Interviewer: The target is a DUF4160 domain-containing protein, with this sequence: MPQILRIGPYTIYFWSNENNPLEPIHVHIAEGTPSENATKIWITSTGKTLLSNNSSHIPDRILRKIMRIIESNSAAIIEKWINQFGEIRYFC

The starting nanobody is: EVQLVESGGGLVQPGGSLRLSCAASGFLFSMQIMSWVRQAPGKGLEWVATIVDDGSHIDYVDSVKGRFTISRDNAKKSLYLQMNSLRAEDTAVYYCAKGAVRYNPGYSRGQGTLVTVSS

The two are predicted to dock like this:
Amino acid sequence: MPQILRIGPYTIYFWSNENNPLEPIHVHIAEGTPSENATKIWITSTGKTLLSNNSSHIPDRILRKIMRIIESNSAAIIEKWINQFGEIRYFC
Amino acid sequence: EVQLVESGGGLVQPGGSLRLSCAASGFLFSMQIMSWVRQAPGKGLEWVATIVDDGSHIDYVDSVKGRFTISRDNAKKSLYLQMNSLRAEDTAVYYCAKGAVRYNPGYSRGQGTLVTVSS
Repeated sequence: MPQILRIGPYTIYFWSNENNPLEPIHVHIAEGTPSENATKIWITSTGKTLLSNNSSHIPDRILRKIMRIIESNSAAIIEKWINQFGEIRYFC
Repeated sequence: EVQLVESGGGLVQPGGSLRLSCAASGFLFSMQIMSWVRQAPGKGLEWVATIVDDGSHIDYVDSVKGRFTISRDNAKKSLYLQMNSLRAEDTAVYYCAKGAVRYNPGYSRGQGTLVTVSS
């Protein structure tokens, strides 16, 4: 499981065994230990972020700040995704 | 607490129109992808449409393209489905849902509003 970023107590990551079929590129945000029901963020083909769900219940102001940081790092995240899965699709 | 309350369902003749509404509370609606799903009698849930947070991207299931229009009003925390040229196969309970649905099996949805298309 590649950890991509750490922002304070929050870890941004994606699961390394997510295939069949491969979902569009996304990351999770968790405070502490990663879980299957963590907050999920789509990364668009233009590097924008879209909230799928906030299952970790991250306060809205903090979530918005994290999403902007993810956008600023989208190229690196996309590279890590392609390295892990060999292919990429975007939610939009 | 997340709340989604659908309204606007009813009985309509084939070829008719209805507009469904969904009032949302308990989450930051303006940041959230939203969808409509439906369940016909005796059938499973079927995804109908999805709209992203600012409305810039919209997807529909093929069977409703050209007839249904999803929209949102972020200031009113409301999601809409304009349904035109209704057919008998559109008869279902319609649910407002958080997220794209296809990739989030545990998505939140409301109690639904019944649409019956019948002569």

Designer: Every structure and binding effect here is a computed prediction, plausible but unmeasured.

Interviewer: Numbering each chain sequentially, the binder's I33 in CDR1 rests against target L50, L51 and F91. Does I33->F improve binding?

Designer: No, it is a large predicted regression, and the nanobody has no reliable placement on the target. The phenyl ring may be too bulky for that hydrophobic patch. The parent, meaning the best design so far, remains the starting sequence.

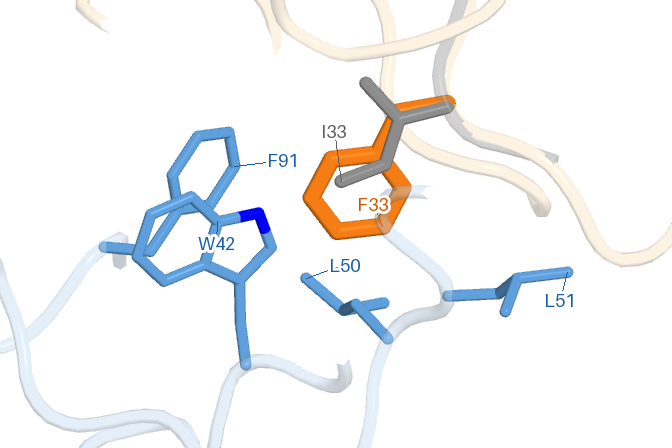
I33->F is overlaid on the parent's pose near target W42, L50, L51 and F91, with the old side chain gray, the new one orange and target residues blue. These views use one predicted model apiece and draw its polar contacts as dashes; the text goes by what most predictions agree on, which may be fewer bonds.

Interviewer: Binder Q32 hydrogen-bonds to the backbone of target S52. Is Q32->K likely to hurt?

Designer: Yes, badly, in the prediction, and no convincing complex forms. Lysine replaces a neutral amide with a positive charge, which may be hard to accommodate there. The parent stays.

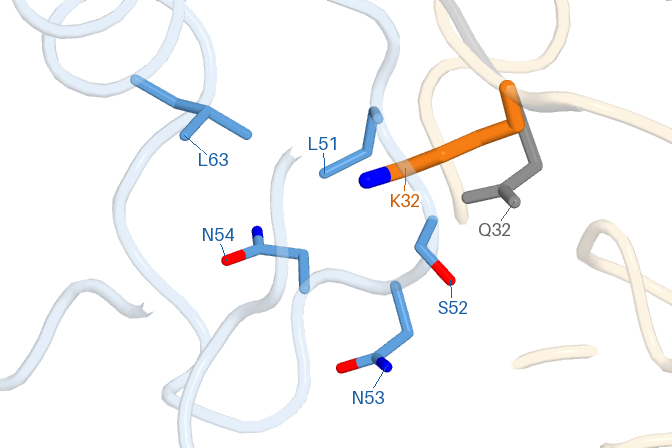
Q32->K is overlaid on the parent's pose near target L51, S52 and N53.

Interviewer: Binder M31 lies against L63 and R64 on a target helix. Classify binding after M31->Q as increased, decreased or unchanged.

Designer: Sharply decreased, as modelled, with no dependable binding position, so M31 stays. Glutamine has a similar length, but its polar tip probably suits the leucine and the arginine's hydrocarbon stem poorly.

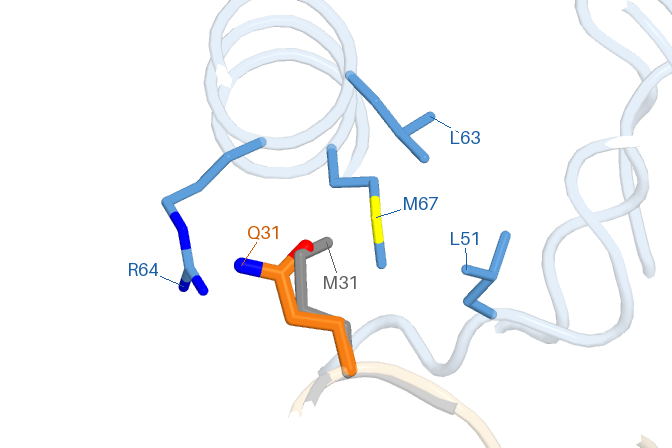
M31->Q is overlaid on the parent's pose near target L63, R64 and M67.

Interviewer: True or false: M31->F with I33->A, at those same helix and patch contacts, would cost binding.

Designer: True, predicted binding falls steeply and the placement becomes uncertain. Phenylalanine may crowd the helix while alanine leaves a gap, though their effects can't be separated. Neither is kept.

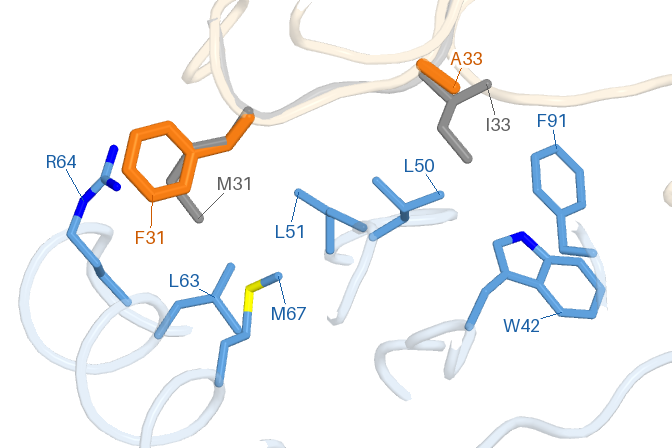
M31->F and I33->A are overlaid on the parent's pose near target L50, L51, L63, R64 and F91.

Interviewer: Binder D54 and S56 in CDR2 have no consistent target contact. Any benefit from D54->E with S56->A?

Designer: None. The pair is a major predicted liability, gives no trustworthy complex, and is dropped. The contacts don't explain why.

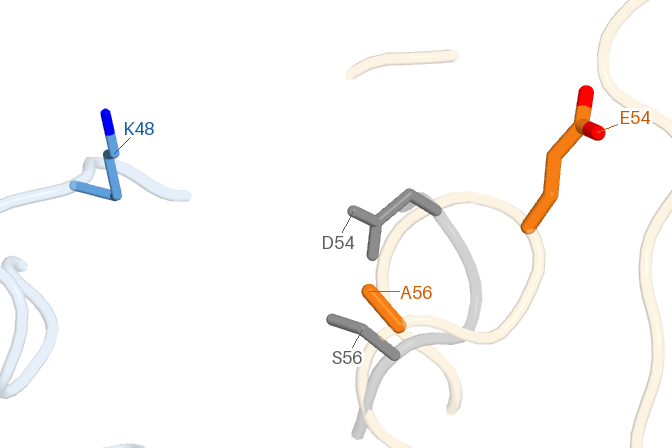
D54->E and S56->A are shown with target K48.

Interviewer: Binder L28 leans on target D60, and binder D53 grazes target L50. Is L28->R with D53->E an improvement?

Designer: No, a severe computed regression, so the parent stands. Arginine might seem a natural partner for an aspartate, but the nanobody has no settled position, and either substitution could be responsible.

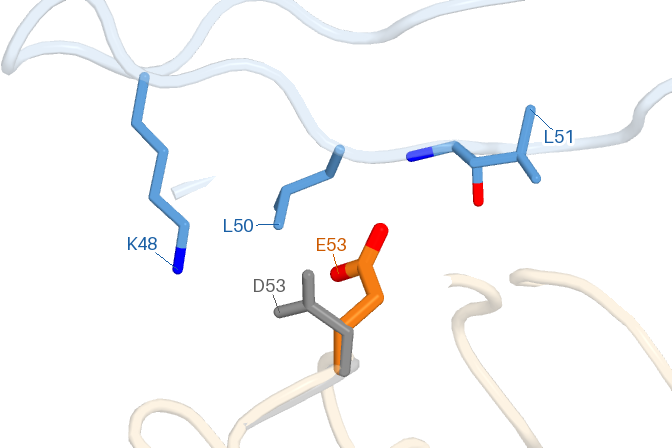
D53->E is overlaid on the parent's pose near target K48, L50 and L51.

Interviewer: Binder N104 in CDR3 only brushes target S52 and N53. Is N104->D likely to hurt the interaction?

Designer: No, it is predicted to help greatly, and this variant becomes the parent. D104 forms a salt bridge with target K40 and a hydrogen bond to target S52, while binder Y103 loses its backbone hydrogen bond to K40. Aspartate is nearly the same size as asparagine, so the gain probably comes from placing a negative charge beside the lysine.

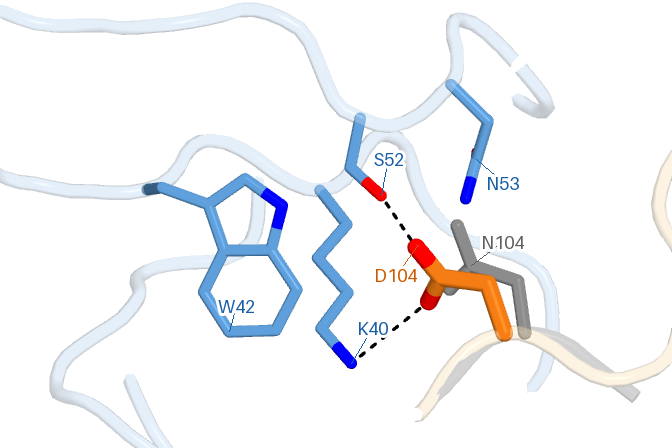
N104->D is shown with target K40, W42, S52 and N53.

Interviewer: Binder T50 lightly touches target F91, and binder Y107 has no regular partner. How would you classify binding after T50->D with Y107->D?

Designer: Increased, by prediction, and both carry forward. Binder D50 still only grazes F91, and D107 brushes target S55. Binder A100 now meets target W42, and binder D104 presses against target K40, though it also sits near the like charge of target E23. CDR3 may be seated more snugly, but neither substitution can take the credit alone.

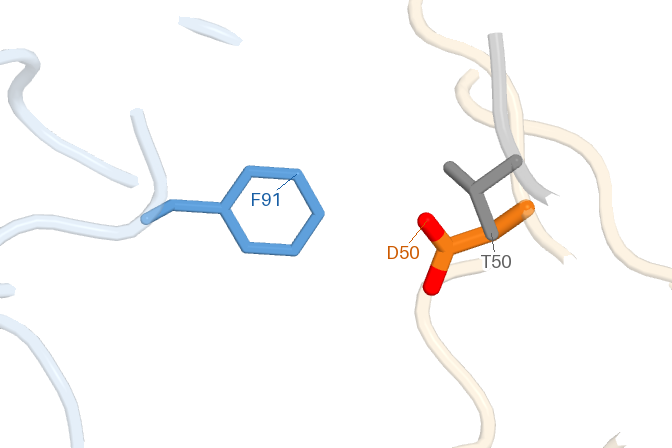
T50->D is shown with target F91.

Interviewer: Binder L28 rests on target D60, while binder G106 makes no lasting contact. True or false: L28->T with G106->P costs binding.

Designer: False; predicted binding improves, and both join the parent. T28 hydrogen-bonds to D60, which binder M31 now touches too. A hydroxyl plausibly suits that carboxylate better than leucine does. P106 has no stable contact either but might stiffen CDR3, so either substitution could contribute.

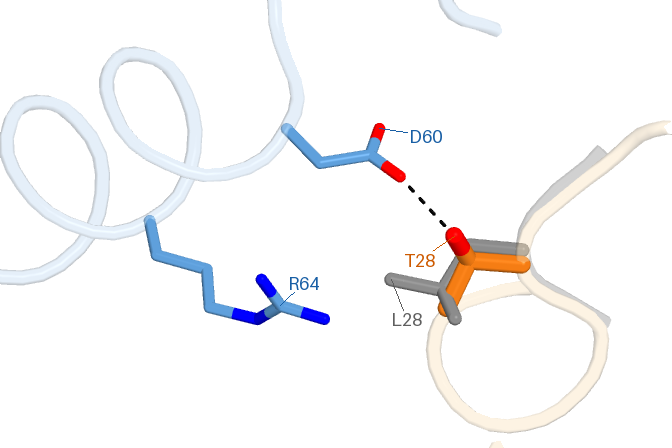
L28->T is shown with target D60 and R64.

Interviewer: Binder V52 sits against target L50 and F91, and binder D107 skims target N53 and S55. Any benefit from V52->I with D107->L?

Designer: No predicted benefit, no harm, and the parent stays. I52 keeps both contacts and reaches target C92, while L107 just brushes S55. The extra hydrophobic bulk seems tolerated without adding much.

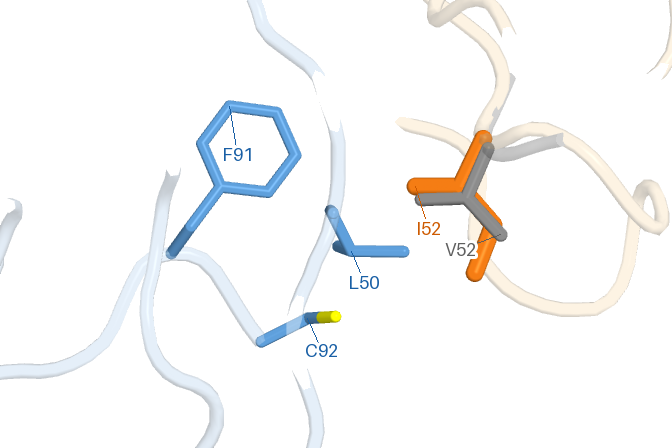
V52->I is shown with target L50, F91 and C92.

Interviewer: Binder D53 hardly reaches target L50. Does D53->F improve binding?

Designer: No; modelled binding is about the same, so D53 stays. The ring does settle against L50, but perhaps that contact is too peripheral to matter.

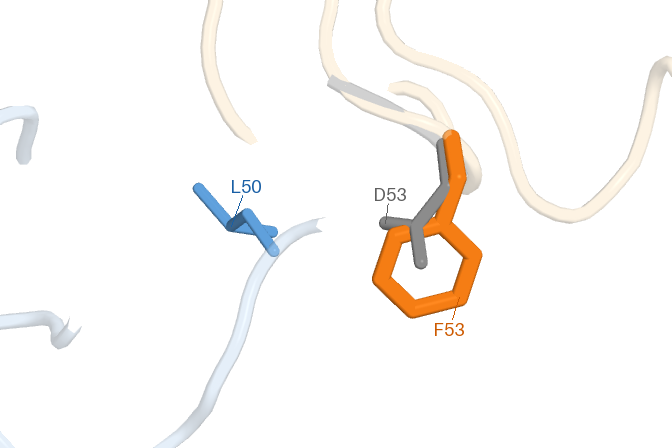
D53->F is shown with target L50.

Interviewer: Binder I33 now touches target L51 and F91 and shares a backbone hydrogen bond with L51. Binder R102 grazes F91. Would I33->V with R102->M hurt?

Designer: Yes, heavy damage is predicted, with no reliable complex, and neither is kept. Valine is one carbon smaller and may underfill the patch, although losing the arginine could also matter.

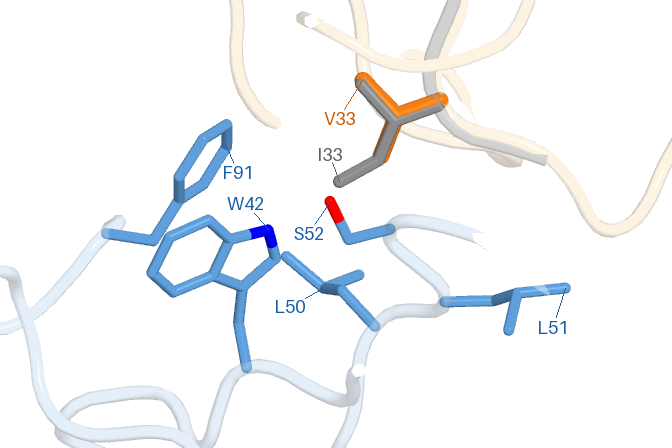
I33->V is overlaid on the parent's pose near target L50, L51 and F91.

Interviewer: Binder Q32 still bonds to the backbone of target S52. Classify binding after Q32->Y.

Designer: Essentially unchanged in the prediction, so Q32 stays. Tyrosine gives up that hydrogen bond and lies against target L51, N53 and N54. The broader contact probably offsets the loss.

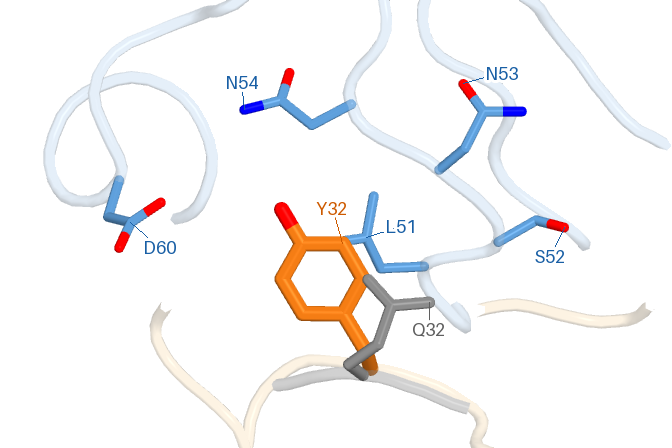
Q32->Y is shown with target L51, S52, N53 and N54.

Interviewer: Binder A100 contacts target W42 and F91. True or false: A100->N, together with Q32->Y at the S52 contact, costs binding.

Designer: False; predicted binding is retained at about the same level, and the parent stands. Y32 touches target L51, N54 and D60, hydrogen-bonding to the latter two. N100 keeps F91 and trades W42 for target S52, with a bond between their backbones. Binder T28 adds packing and a backbone hydrogen bond to D60. These new bonds may only repay the cost of taking polar groups out of water.

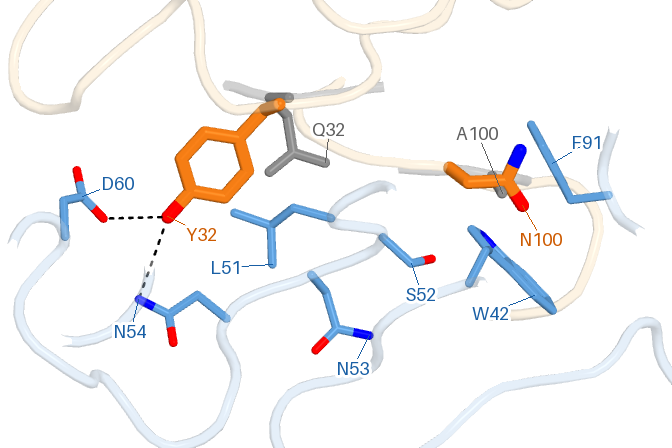
Q32->Y and A100->N are shown with target W42, S52, N54, D60 and F91.

Interviewer: Binder M31 now spans target L51, D60, L63 and R64, beside Q32 and its bond to target S52. Any benefit from M31->L with Q32->Y?

Designer: None. It's a predicted liability and is dropped. L31 keeps only L51 and R64, and Y32 touches target L51 and N53. Binder I33 loses its packing against L51, although binder D54 gains a salt bridge to target K48. Since Q32->Y alone is neutral, leucine is the likelier cause, perhaps lacking methionine's flexible reach.

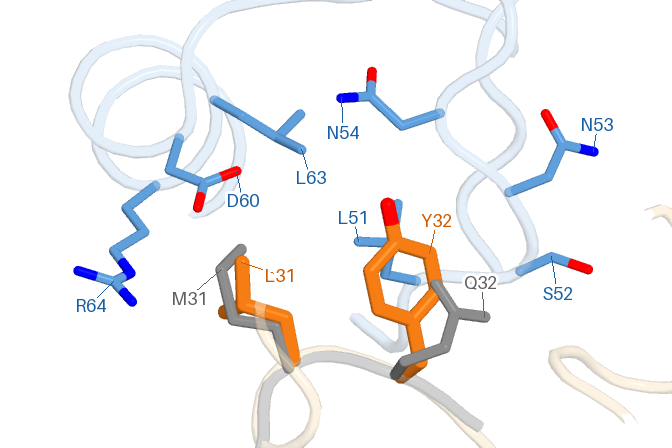
M31->L and Q32->Y are shown with target L51, N53, D60, L63 and R64.

Interviewer: Binder H57 rests on target C92, and binder Q32 holds the target's S52 backbone. Is Q32->L with H57->M an improvement?

Designer: No, a large predicted regression, so the parent stays. M57 still meets C92, but L32 touches target L51 without the hydrogen bond. Packing is also lost between binder I33 and L51, and between binder V52 and target F91. The hydrophobic center appears to loosen, through either substitution or both.

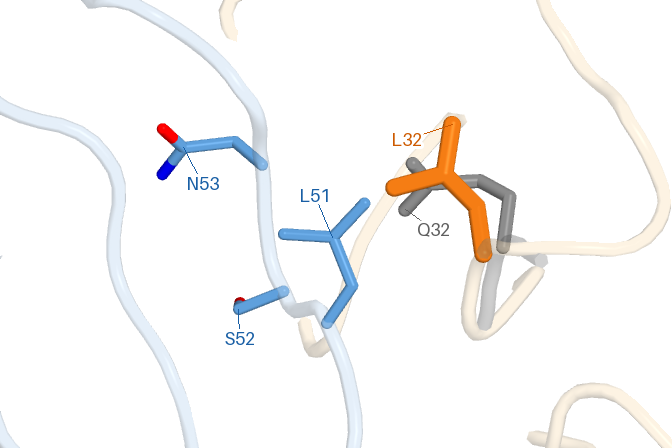
Q32->L is shown with target L51, S52 and N53.

Interviewer: Binder Y103 nestles against target E23, P24, W42 and F91, while binder R102 skims F91. Is R102->K with Y103->P likely to hurt?

Designer: Yes, severely, as modelled, leaving no credible placement, and both are dropped. Lysine preserves the charge, whereas proline removes the aromatic ring and constrains the backbone. That makes proline the stronger suspect, though this round doesn't isolate it.

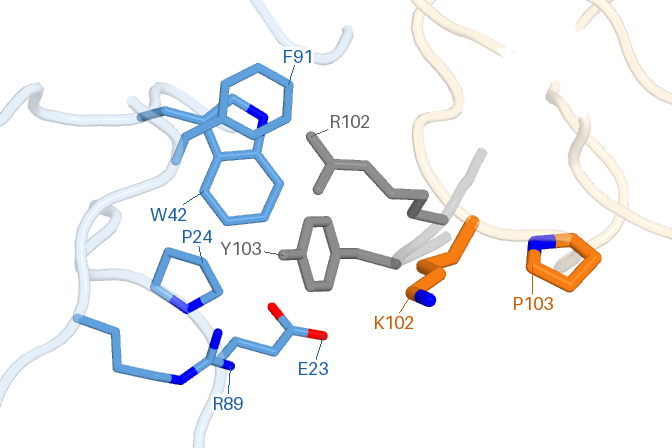
R102->K and Y103->P are overlaid on the parent's pose near target E23, P24, W42 and F91.

Interviewer: Binder M31 covers the target helix, and binder Y103 the surface around target W42. Classify binding after M31->L with Y103->T.

Designer: Greatly decreased, by prediction, and neither carries forward. L31 reaches only target D60 and R64, and T103 has no persistent contact. Binder A100 loses W42, and binder D104 its packing against target K40, while binder D54 gains the salt bridge to target K48. Threonine is probably too small to replace the ring, and leucine may add to the loss.

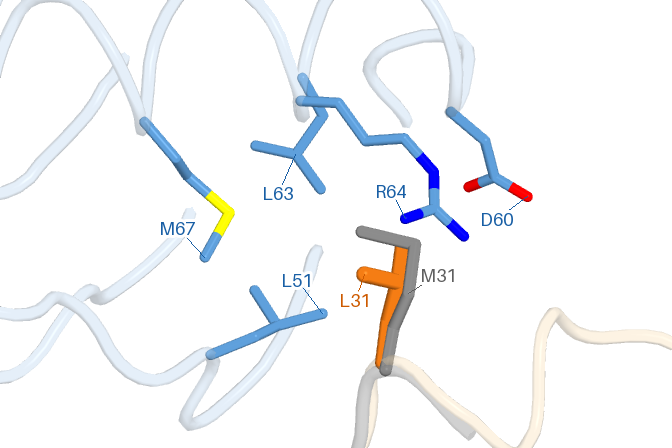
M31->L is shown with target L51, D60, L63 and R64.

Interviewer: Which design ranks best overall?

Designer: The one carrying L28->T, T50->D, N104->D, G106->P and Y107->D. It has a confidently modelled interface and is predicted to bind far better than the start: EVQLVESGGGLVQPGGSLRLSCAASGFTFSMQIMSWVRQAPGKGLEWVADIVDDGSHIDYVDSVKGRFTISRDNAKKSLYLQMNSLRAEDTAVYYCAKGAVRYDPPDSRGQGTLVTVSS

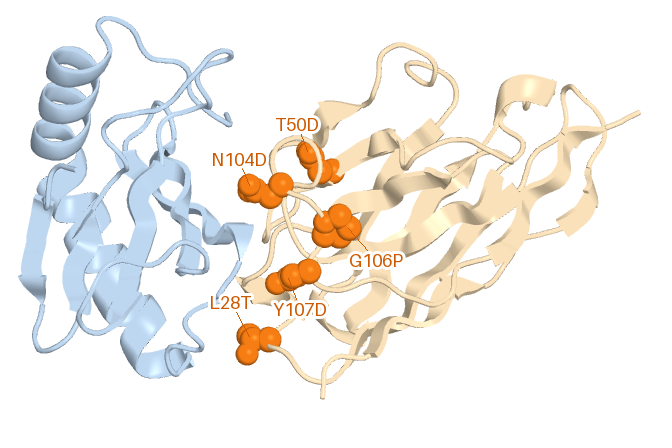
The final complex shows the target in pale blue and the binder in pale orange, with side chains that differ from the start as orange spheres.

Interviewer: What does this target want from a binder?

Designer: The predictions favor a closely fitted hydrophobic center with matched polar partners around it. On the binder, that means isoleucine at 33 against target L51 and F91, flexible methionine at 31 along the helix, and an aromatic ring at 103 against target P24, W42 and F91. Binder V52, H57 and A100 add supporting contacts.

The clearest single gain is aspartate at binder position 104, facing target K40. A small hydrogen-bond donor at 28 appears to suit target D60, though that evidence comes from a paired substitution. Binder position 32 accepts glutamine or tyrosine.

The predictions disfavor lysine at 32, glutamine and probably leucine at 31, and phenylalanine at 33. Variants that shrink 33 or remove the ring at 103 also fare badly, always alongside another substitution. Extra contacts from binder positions 52, 53 or 100 bring no predicted gain in these variants, so fit and charge pairing seem to matter more than simply touching more of the target.